# Fitting a minibinder to an IPExxxVDY family protein

Our target is an IPExxxVDY family protein from Acetobacteroides: MGAKKPVSKSLQKVKLVEQPNHTLTLFAICTTENGYRLSWLLNSALSLNLQRQELNFEELPPVISKLDIFAEAQNNGAILLPNKLEPSKFITSKHKQFDYLLVLHQQLTDKDITLIESTLKKIPGIVATIQITELEKKIVEFVNLF

Our starting point is this 94-residue minibinder: SERQVRNMRHGAKDFQDYLKEQVEEAYEESELSEEDREELEEAMREIDEKFDEMDEILDEMAEDGDEKKYFKQALEIWDEAEEIAEDFVDRMRQ

Predicted structure:
């Protein structure tokens, strides 16, 4: 077995467990739709299986437990996050004008990104969408809950 | 495909549950009269009936495969169900 050297004595204490994939692709979506209709439209247009998630972890702040979050059940599934947590709190404050963040657990080619953006822009009710290329820590923290 | 339709049923169920929670919350904030309770039960039935219609449209979509045709019908049912819930909520606030 000999898996020792990566095992500094502080490995277990640090518990910097496997970081999730750093191969995330993020889209910010500005929409007139609520999350239920948006997730349903996304499932159809992108062949996703987003489903409403109940976050019942006792460690989570109560405001997060109330959020309407949608995610695929499989490992590394897509996640749809509301950007606004509270009246003045955002997952990404750099993009306050966007209502939702769509997280895909893969690093997509430029061709795939272009195709997804064009598909999103055709969905009724989506006003604007952009790719977010900077992975802020708060976004990664939310992804790690799934 | 059957998998695609199954995923759409899950989303419809999520929304159905959400709408029923919204009407129940509005009732709980009302005067809690017997008349309001009867209106709640009627709104619940009407919402359920719309999602029965949705299930039928999704069945036809899986069988026929013409997704654009049935998707438009599904969105119309979605809008009607939402209106039932919104009308009830507005009445409870009056």
């Amino acid at each position: 077995m000999g898996a020792k050297k990566p095992v500094s004595k502080s490995l277990q204490k640090v518990k910097l467990v496997e970081q999730p994939n750093h191969t995330l692709t993020l889209f910010a979506i500005c929409t007139t739709e609520n999350g239920y209709r948006l997730s349903w439209l996304l499932n159809s247009a992108l062949s996703l299986n987003l489903q409403r998630q109940e976050l019942n972890f006792e460690e989570l702040p109560p405001v997060i437990s109330k959020l309407d979050i949608f995610a695929e059940a499989q490992n590394n599934g897509a996640i749809l996050l509301p950007n606004k947590l509270e009246p003045s709190k955002f997952i990404t404050s750099k993009h306050k004008q966007f209502d939702y963040l769509l997280v895909l657990h893969q690093q997509l080619t430029d061709k795939d990104i272009t195709l997804i953006e064009s598909t999103l822009k055709k969905i009724p009710g989506i006003v604007a969408t952009i790719q977010i290329t900077e992975l802020e820590k708060k976004i990664v923290e939310f992804v790690n809950l799934f | 495909s059957e998998r695609q339709v199954r995923n759409m049923r899950h989303g419809a169920k999520d929304f159905q549950d959400y709408l029923k929670e919204q009407v129940e919350e509005a009732y709980e904030e009302s005067e809690l009269s017997e008349e309001d309770r009867e209106e709640l039960e009627e709104a619940m039935r009407e919402i359920d009936e719309k999602f029965d219609e949705m299930d039928e449209i999704l069945d036809e979509m899986a069988e026929d495969g013409d997704e654009k045709k049935y998707f438009k019908q599904a969105l119309e049912i979605w809008d009607e169900a939402e209106e039932i819930a919104e009308d009830f909520v507005d009445r409870m606030r009056q």

The site on the target combines helical residues Y36, R37, W40, L41, N43 and S44 with loop residues N34, S47, L48, N49, Q51 and R52. Every structure and every change in binding you meet here is computed, not measured. We mutate only the binder, and compare each trial with the best design so far, the baseline.

## Trial 1: W78H

We begin in the binder's helix 3, where W78 rests against the target's Y36, R37 and W40. Compared with the baseline, the binder carrying W78H shows a large loss of predicted affinity. No reliable pose emerges. Histidine is smaller and more polar, and probably cannot cover the same surface.

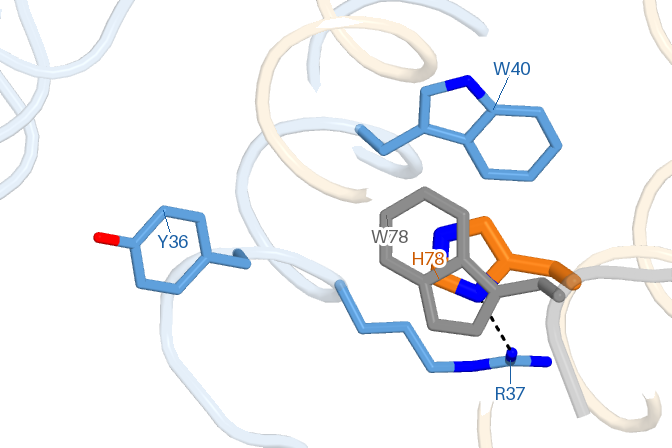
W78H beside target Y36, R37 and W40, with the old side chain gray, the new one orange and target residues blue. These views use one predicted model apiece and draw its polar contacts as dashes; the text counts only contacts that most of the models share.

## Trial 2: H10Y

Over in helix 1, H10 touches the target's Q51 and hydrogen-bonds to it. Introduce H10Y and you get a decline in predicted binding. Tyrosine keeps the contact without the bond, and its larger ring may suit this polar loop less well.

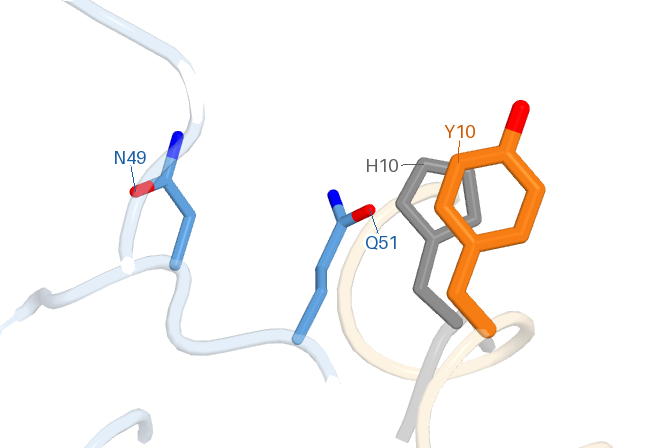
H10Y with target N49 and Q51.

## Trial 3: D14V+M54V+L75D

D14, in helix 1, meets the target's Y36 and R52 and hydrogen-bonds to the R52 backbone. M54 in helix 2 and L75 in helix 3 both touch target W40. This variant is predicted to bind far less tightly, and its placement is uncertain. Losing a polar anchor or putting charge beside W40 could each be responsible.

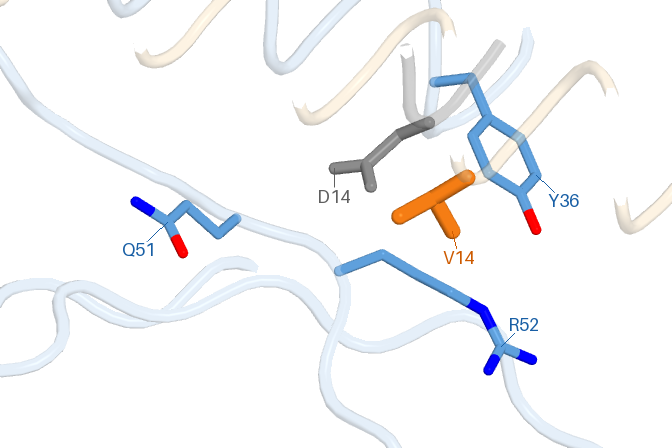
D14V with target Y36, Q51 and R52.

## Trial 4: F15W

F15, in helix 1, leans on the target's Y36. In silico, F15W should leave affinity about where it is. Tryptophan keeps that contact and also reaches target N34, so there seems to be room but little reward for filling it. We keep phenylalanine.

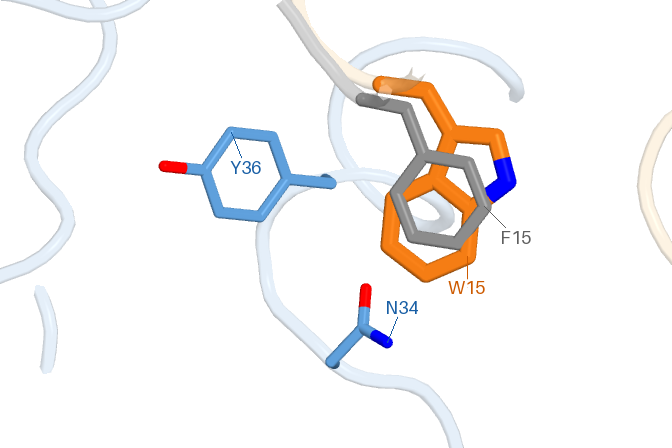
F15W with target N34 and Y36.

## Trial 5: N7L+W78D

N7, in helix 1, touches the target's N49, while W78 spans target Y36, R37 and W40. As I read the prediction, N7L+W78D is a heavy loss for binding, with no dependable pose. Given trial 1, I suspect the missing tryptophan, though the mutations are not separated.

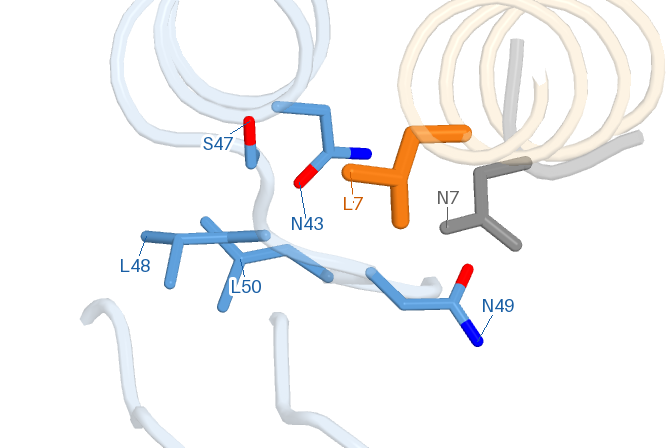
N7L, with the variant laid onto the earlier design's pose, near target N43, S47, L48, N49 and L50.

## Trial 6: M8Q

M8, in helix 1, lies against the target's W40 and shares a backbone hydrogen bond with it. Relative to the baseline, M8Q shows essentially no change in predicted affinity. Glutamine keeps both interactions and adds hydrogen bonds to target W40 and S44, which may only repay the cost of taking its amide out of water. Methionine stays.

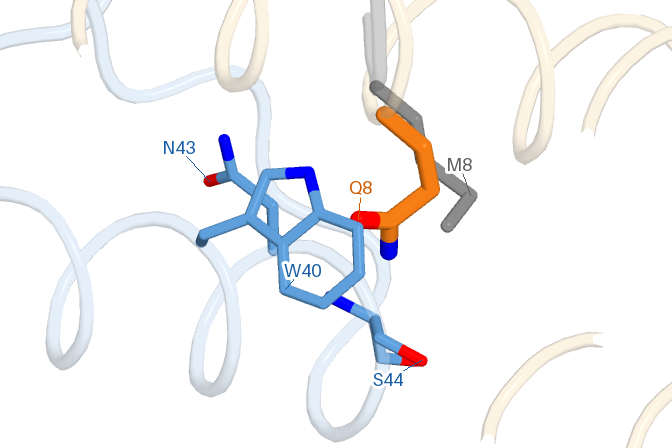
M8Q with target W40, N43 and S44.

## Trial 7: M8E

Now put a charge at that same contact with target W40. Introduce M8E and predicted binding declines. The backbone bond survives, but neither binder residue 8 nor M54 still packs against W40. Glutamate resembles glutamine in shape, so charge is the likely problem.

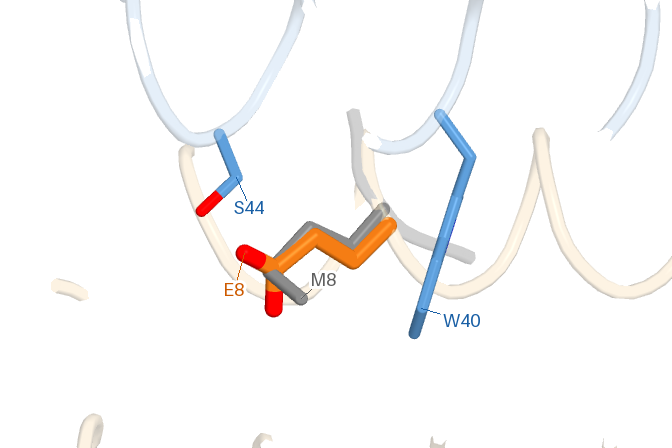
M8E with target W40 and S44.

## Trial 8: Y18F+A74D

Y18, in helix 1, touches the target's Y36, and A74, in helix 3, touches its W40. This variant is expected to bind less tightly, and we get no trustworthy pose. Charge beside W40 is again plausible, but the lost tyrosine hydroxyl could matter too.

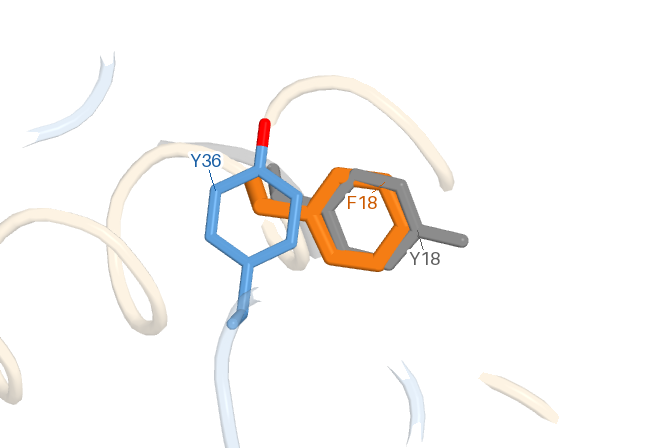
Y18F with target Y36.

## Trial 9: F15L+L75S+D79I

F15 and L75 contact the target's Y36 and W40 respectively, and D79, in helix 3, forms a salt bridge with its R37. In silico, F15L+L75S+D79I should lower affinity sharply. The binder finds no convincing placement. We have removed a ring, a hydrophobic side chain and a charge partner together, and cannot divide the blame.

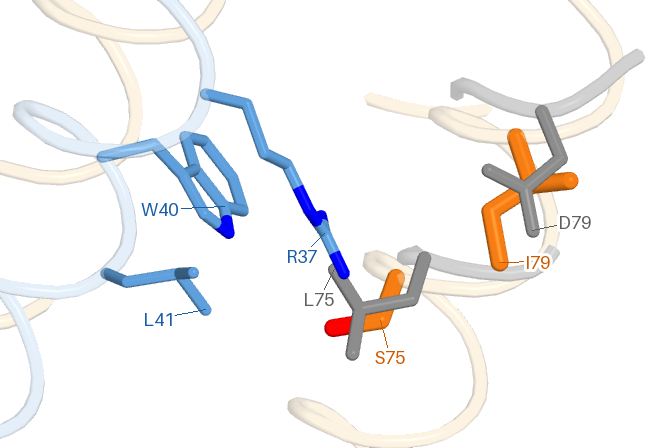
L75S and D79I with target R37, W40 and L41.

## Trial 10: A12L

A12, in helix 1, only grazes the target's W40. The way I see it, A12L is a predicted gain for binding. Leucine now packs against that ring and binder M8 reaches target S44, although binder M54 and A74 lose touch with W40. The longer nonpolar side chain probably covers the ring better. This becomes our baseline.

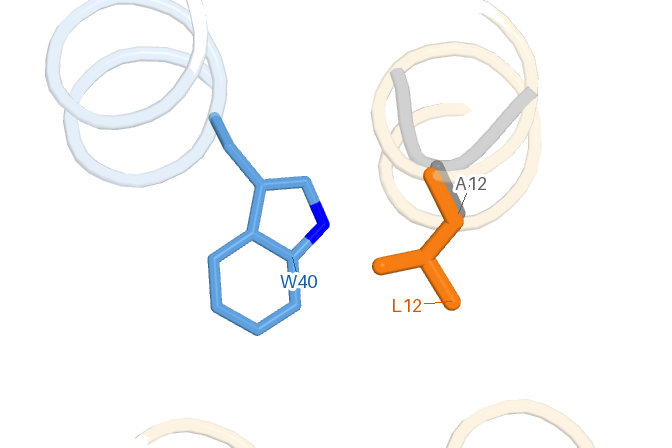
A12L with target W40.

## Trial 11: F71N+E82Q

Both positions are in helix 3: F71 covers the target's W40 and S44, and E82 hydrogen-bonds to its N34. Against the new baseline, F71N+E82Q shows a loss of predicted affinity. Both replacements barely reach their old partners, so weaker packing, the lost bond or both may explain it.

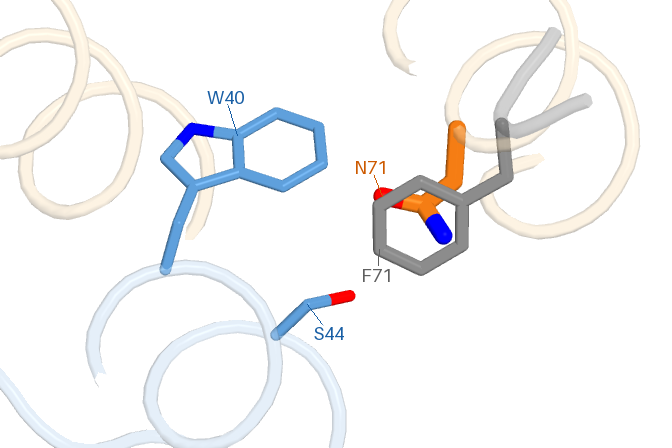
F71N with target W40 and S44.

## Trial 12: Y18I+E21W

Y18 rests on the target's Y36, while E21, further along helix 1, has no lasting target contact. Introduce Y18I+E21W and you get poorer predicted binding. Isoleucine still touches Y36, tryptophan finds no steady partner, and binder D14 loses its bond to the target's R52 backbone. Perhaps this end of the helix sits less well.

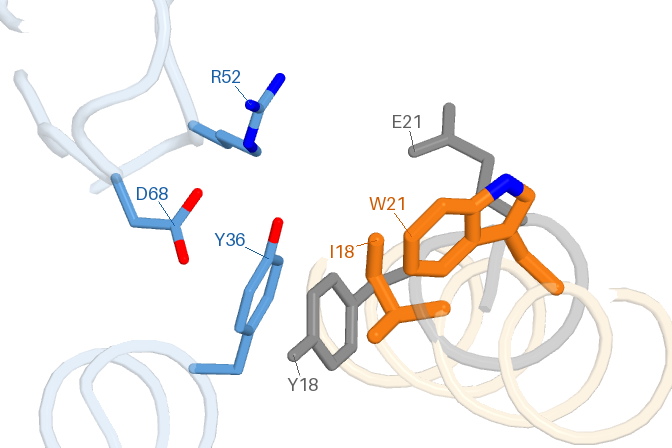
E21W and Y18I with target Y36, R52 and D68.

## Trial 13: Q4K+M8L

Q4, in helix 1, hydrogen-bonds to the backbone of target S44. M8 contacts target W40 and S44, with its backbone bond to W40. This variant is predicted to bind more tightly.

Both positions keep their interactions, and lysine adds packing against S44. Binder A74 regains target W40 and binder L75 reaches target L41, though binder N7 loses a bond to the target's L48 backbone. Snugger packing is a reasonable explanation, but the credit belongs to the pair, which we carry forward.

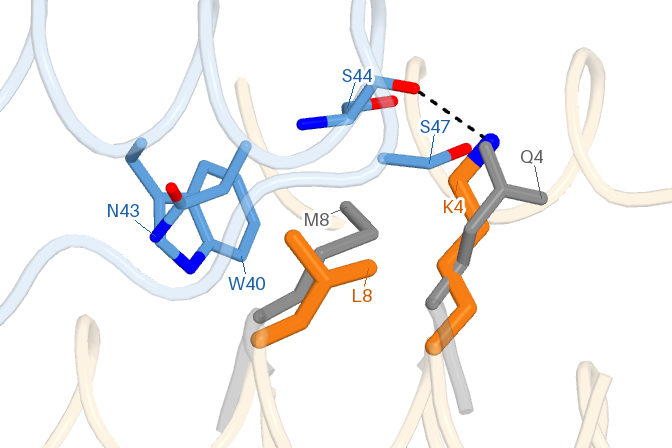
M8L and Q4K with target W40, N43, S44 and S47.

## Trial 14: R3L+N7V+L75A

In helix 1, R3 brushes the target's S47 and N7 touches its N49. L75 lies against target W40 and L41. In silico, R3L+N7V+L75A should raise affinity.

L3 has no steady partner, while V7 packs against target N43 as well as N49. A75 gives up the leucine's contacts and shares a backbone hydrogen bond with target R37, and binder H10 loses its bond to target Q51. The smaller side chain at 75 may let helix 3 settle closer, but no mutation is isolated. All three enter the baseline.

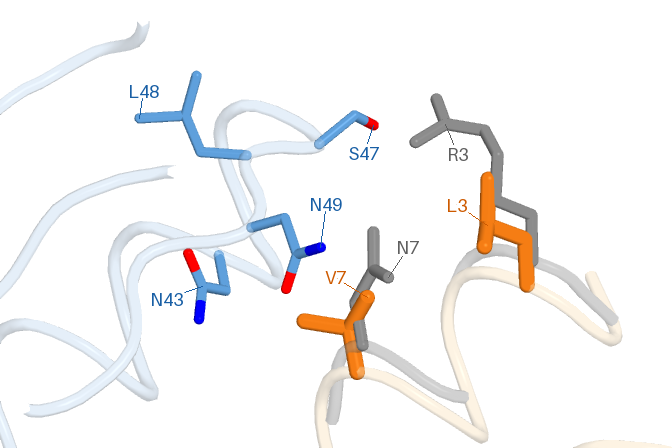
N7V and R3L with target N43, S47, L48 and N49.

## Trial 15: H10W+F15M

H10 now simply rests against the target's Q51, and F15 against its Y36. To my eye, H10W+F15M is a predicted loss for binding. Both contacts persist, and binder E82 comes near the like-charged target E33. That repulsion, bulk at 10 or the missing ring at 15 could each contribute.

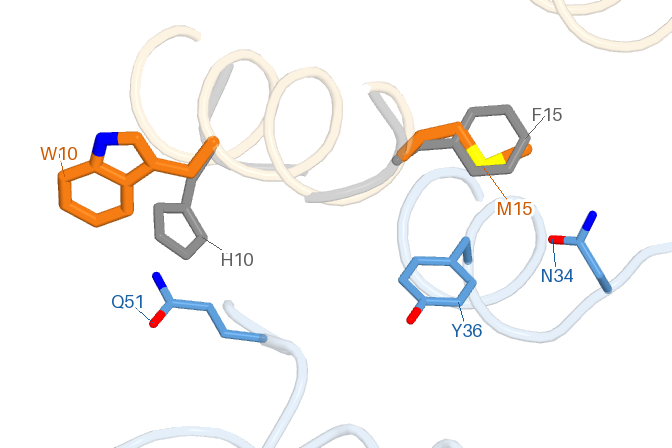
F15M and H10W with target N34, Y36 and Q51.

## Trial 16: D14Y

In this baseline, D14 contacts just the target's Y36. By comparison, the binder carrying D14Y shows a large loss of predicted affinity. Yet tyrosine touches both Y36 and target R52, so the contacts alone do not explain it. A small acidic group may simply suit the neighborhood of that arginine better.

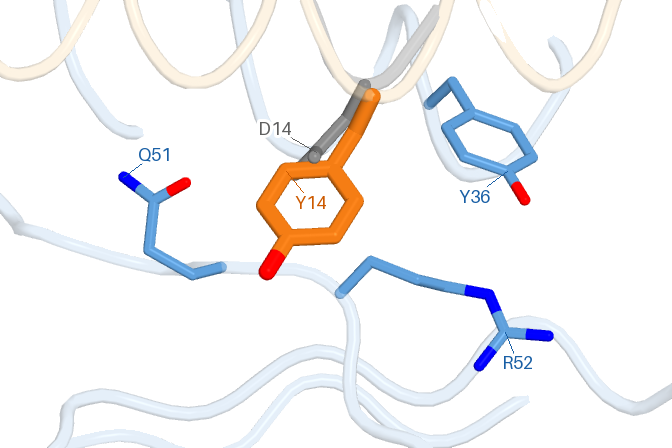
D14Y with target Y36, Q51 and R52.

## Trial 17: V7N+H10N

V7 sits against the target's N43 and N49, and H10 against its Q51. Introduce V7N+H10N and you get no real shift in predicted binding. N7 bonds to the target's L48 backbone and N10 to its N49, but the N43 contact and the bond between binder A75 and target R37 disappear. The trades may cancel, and the baseline stands.

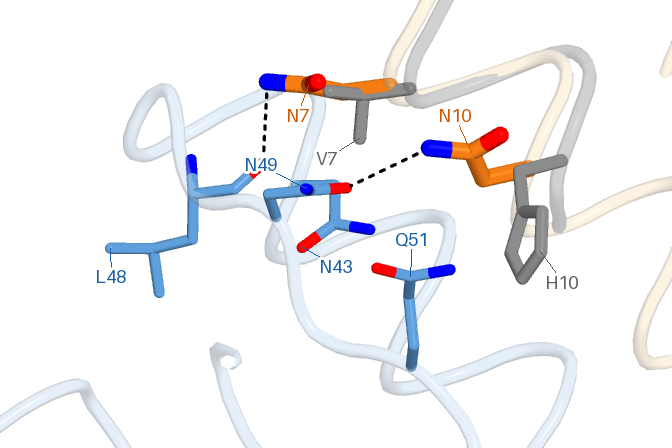
V7N and H10N with target N43, L48, N49 and Q51.

## Trial 18: V7I

Consider V7 alone, still against target N43 and N49. The V7I variant is expected to bind about as tightly as the baseline. Isoleucine keeps the same partners, while binder E82 approaches the like-charged target E33. The extra carbon apparently buys little, so we keep valine.

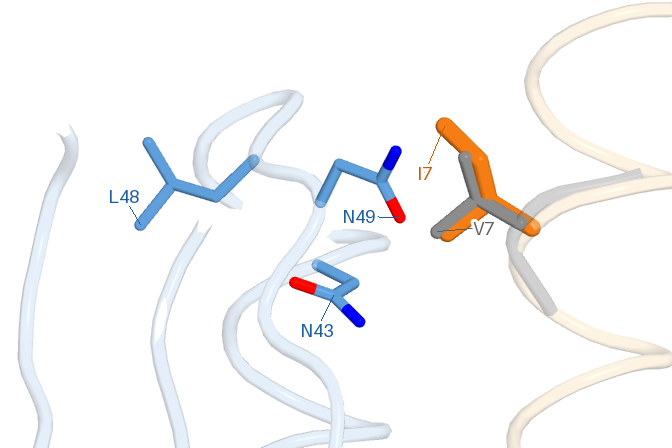
V7I with target N43, L48 and N49.

## What this target wants

Our best design comes from trial 14 and carries R3L+Q4K+N7V+M8L+A12L+L75A: SELKVRVLRHGLKDFQDYLKEQVEEAYEESELSEEDREELEEAMREIDEKFDEMDEILDEMAEDGDEKKYFKQAAEIWDEAEEIAEDFVDRMRQ

Its modelled interface is confident, and it is predicted to bind far better than the starting design.

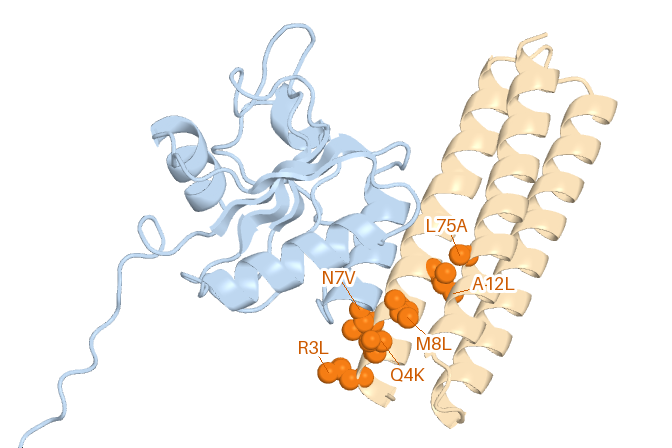
The final complex, with the target pale blue, the binder pale orange and side chains that differ from the start as orange spheres.

The predictions favor a nonpolar cover for target W40, built from binder L8, L12, F71, A74 and W78. Leucine at 12 is the one gain traced to a single mutation, and both variants without W78 fare very badly. Against target Y36, they favor keeping Y18, an aromatic ring at 15 and aspartate at 14.

Around that center, the best model pairs binder K4 with target S44, and binder A75 and D79 with target R37. Binder E82 bonds to target N34. Position 7 accepts valine or isoleucine, while position 10 appears to prefer a modest polar side chain.

The predictions discourage acidic residues beside target W40 and large rings at binder positions 10 and 14, although some of that evidence comes from combined mutations. And an added contact or hydrogen bond, as we have seen, need not improve predicted binding.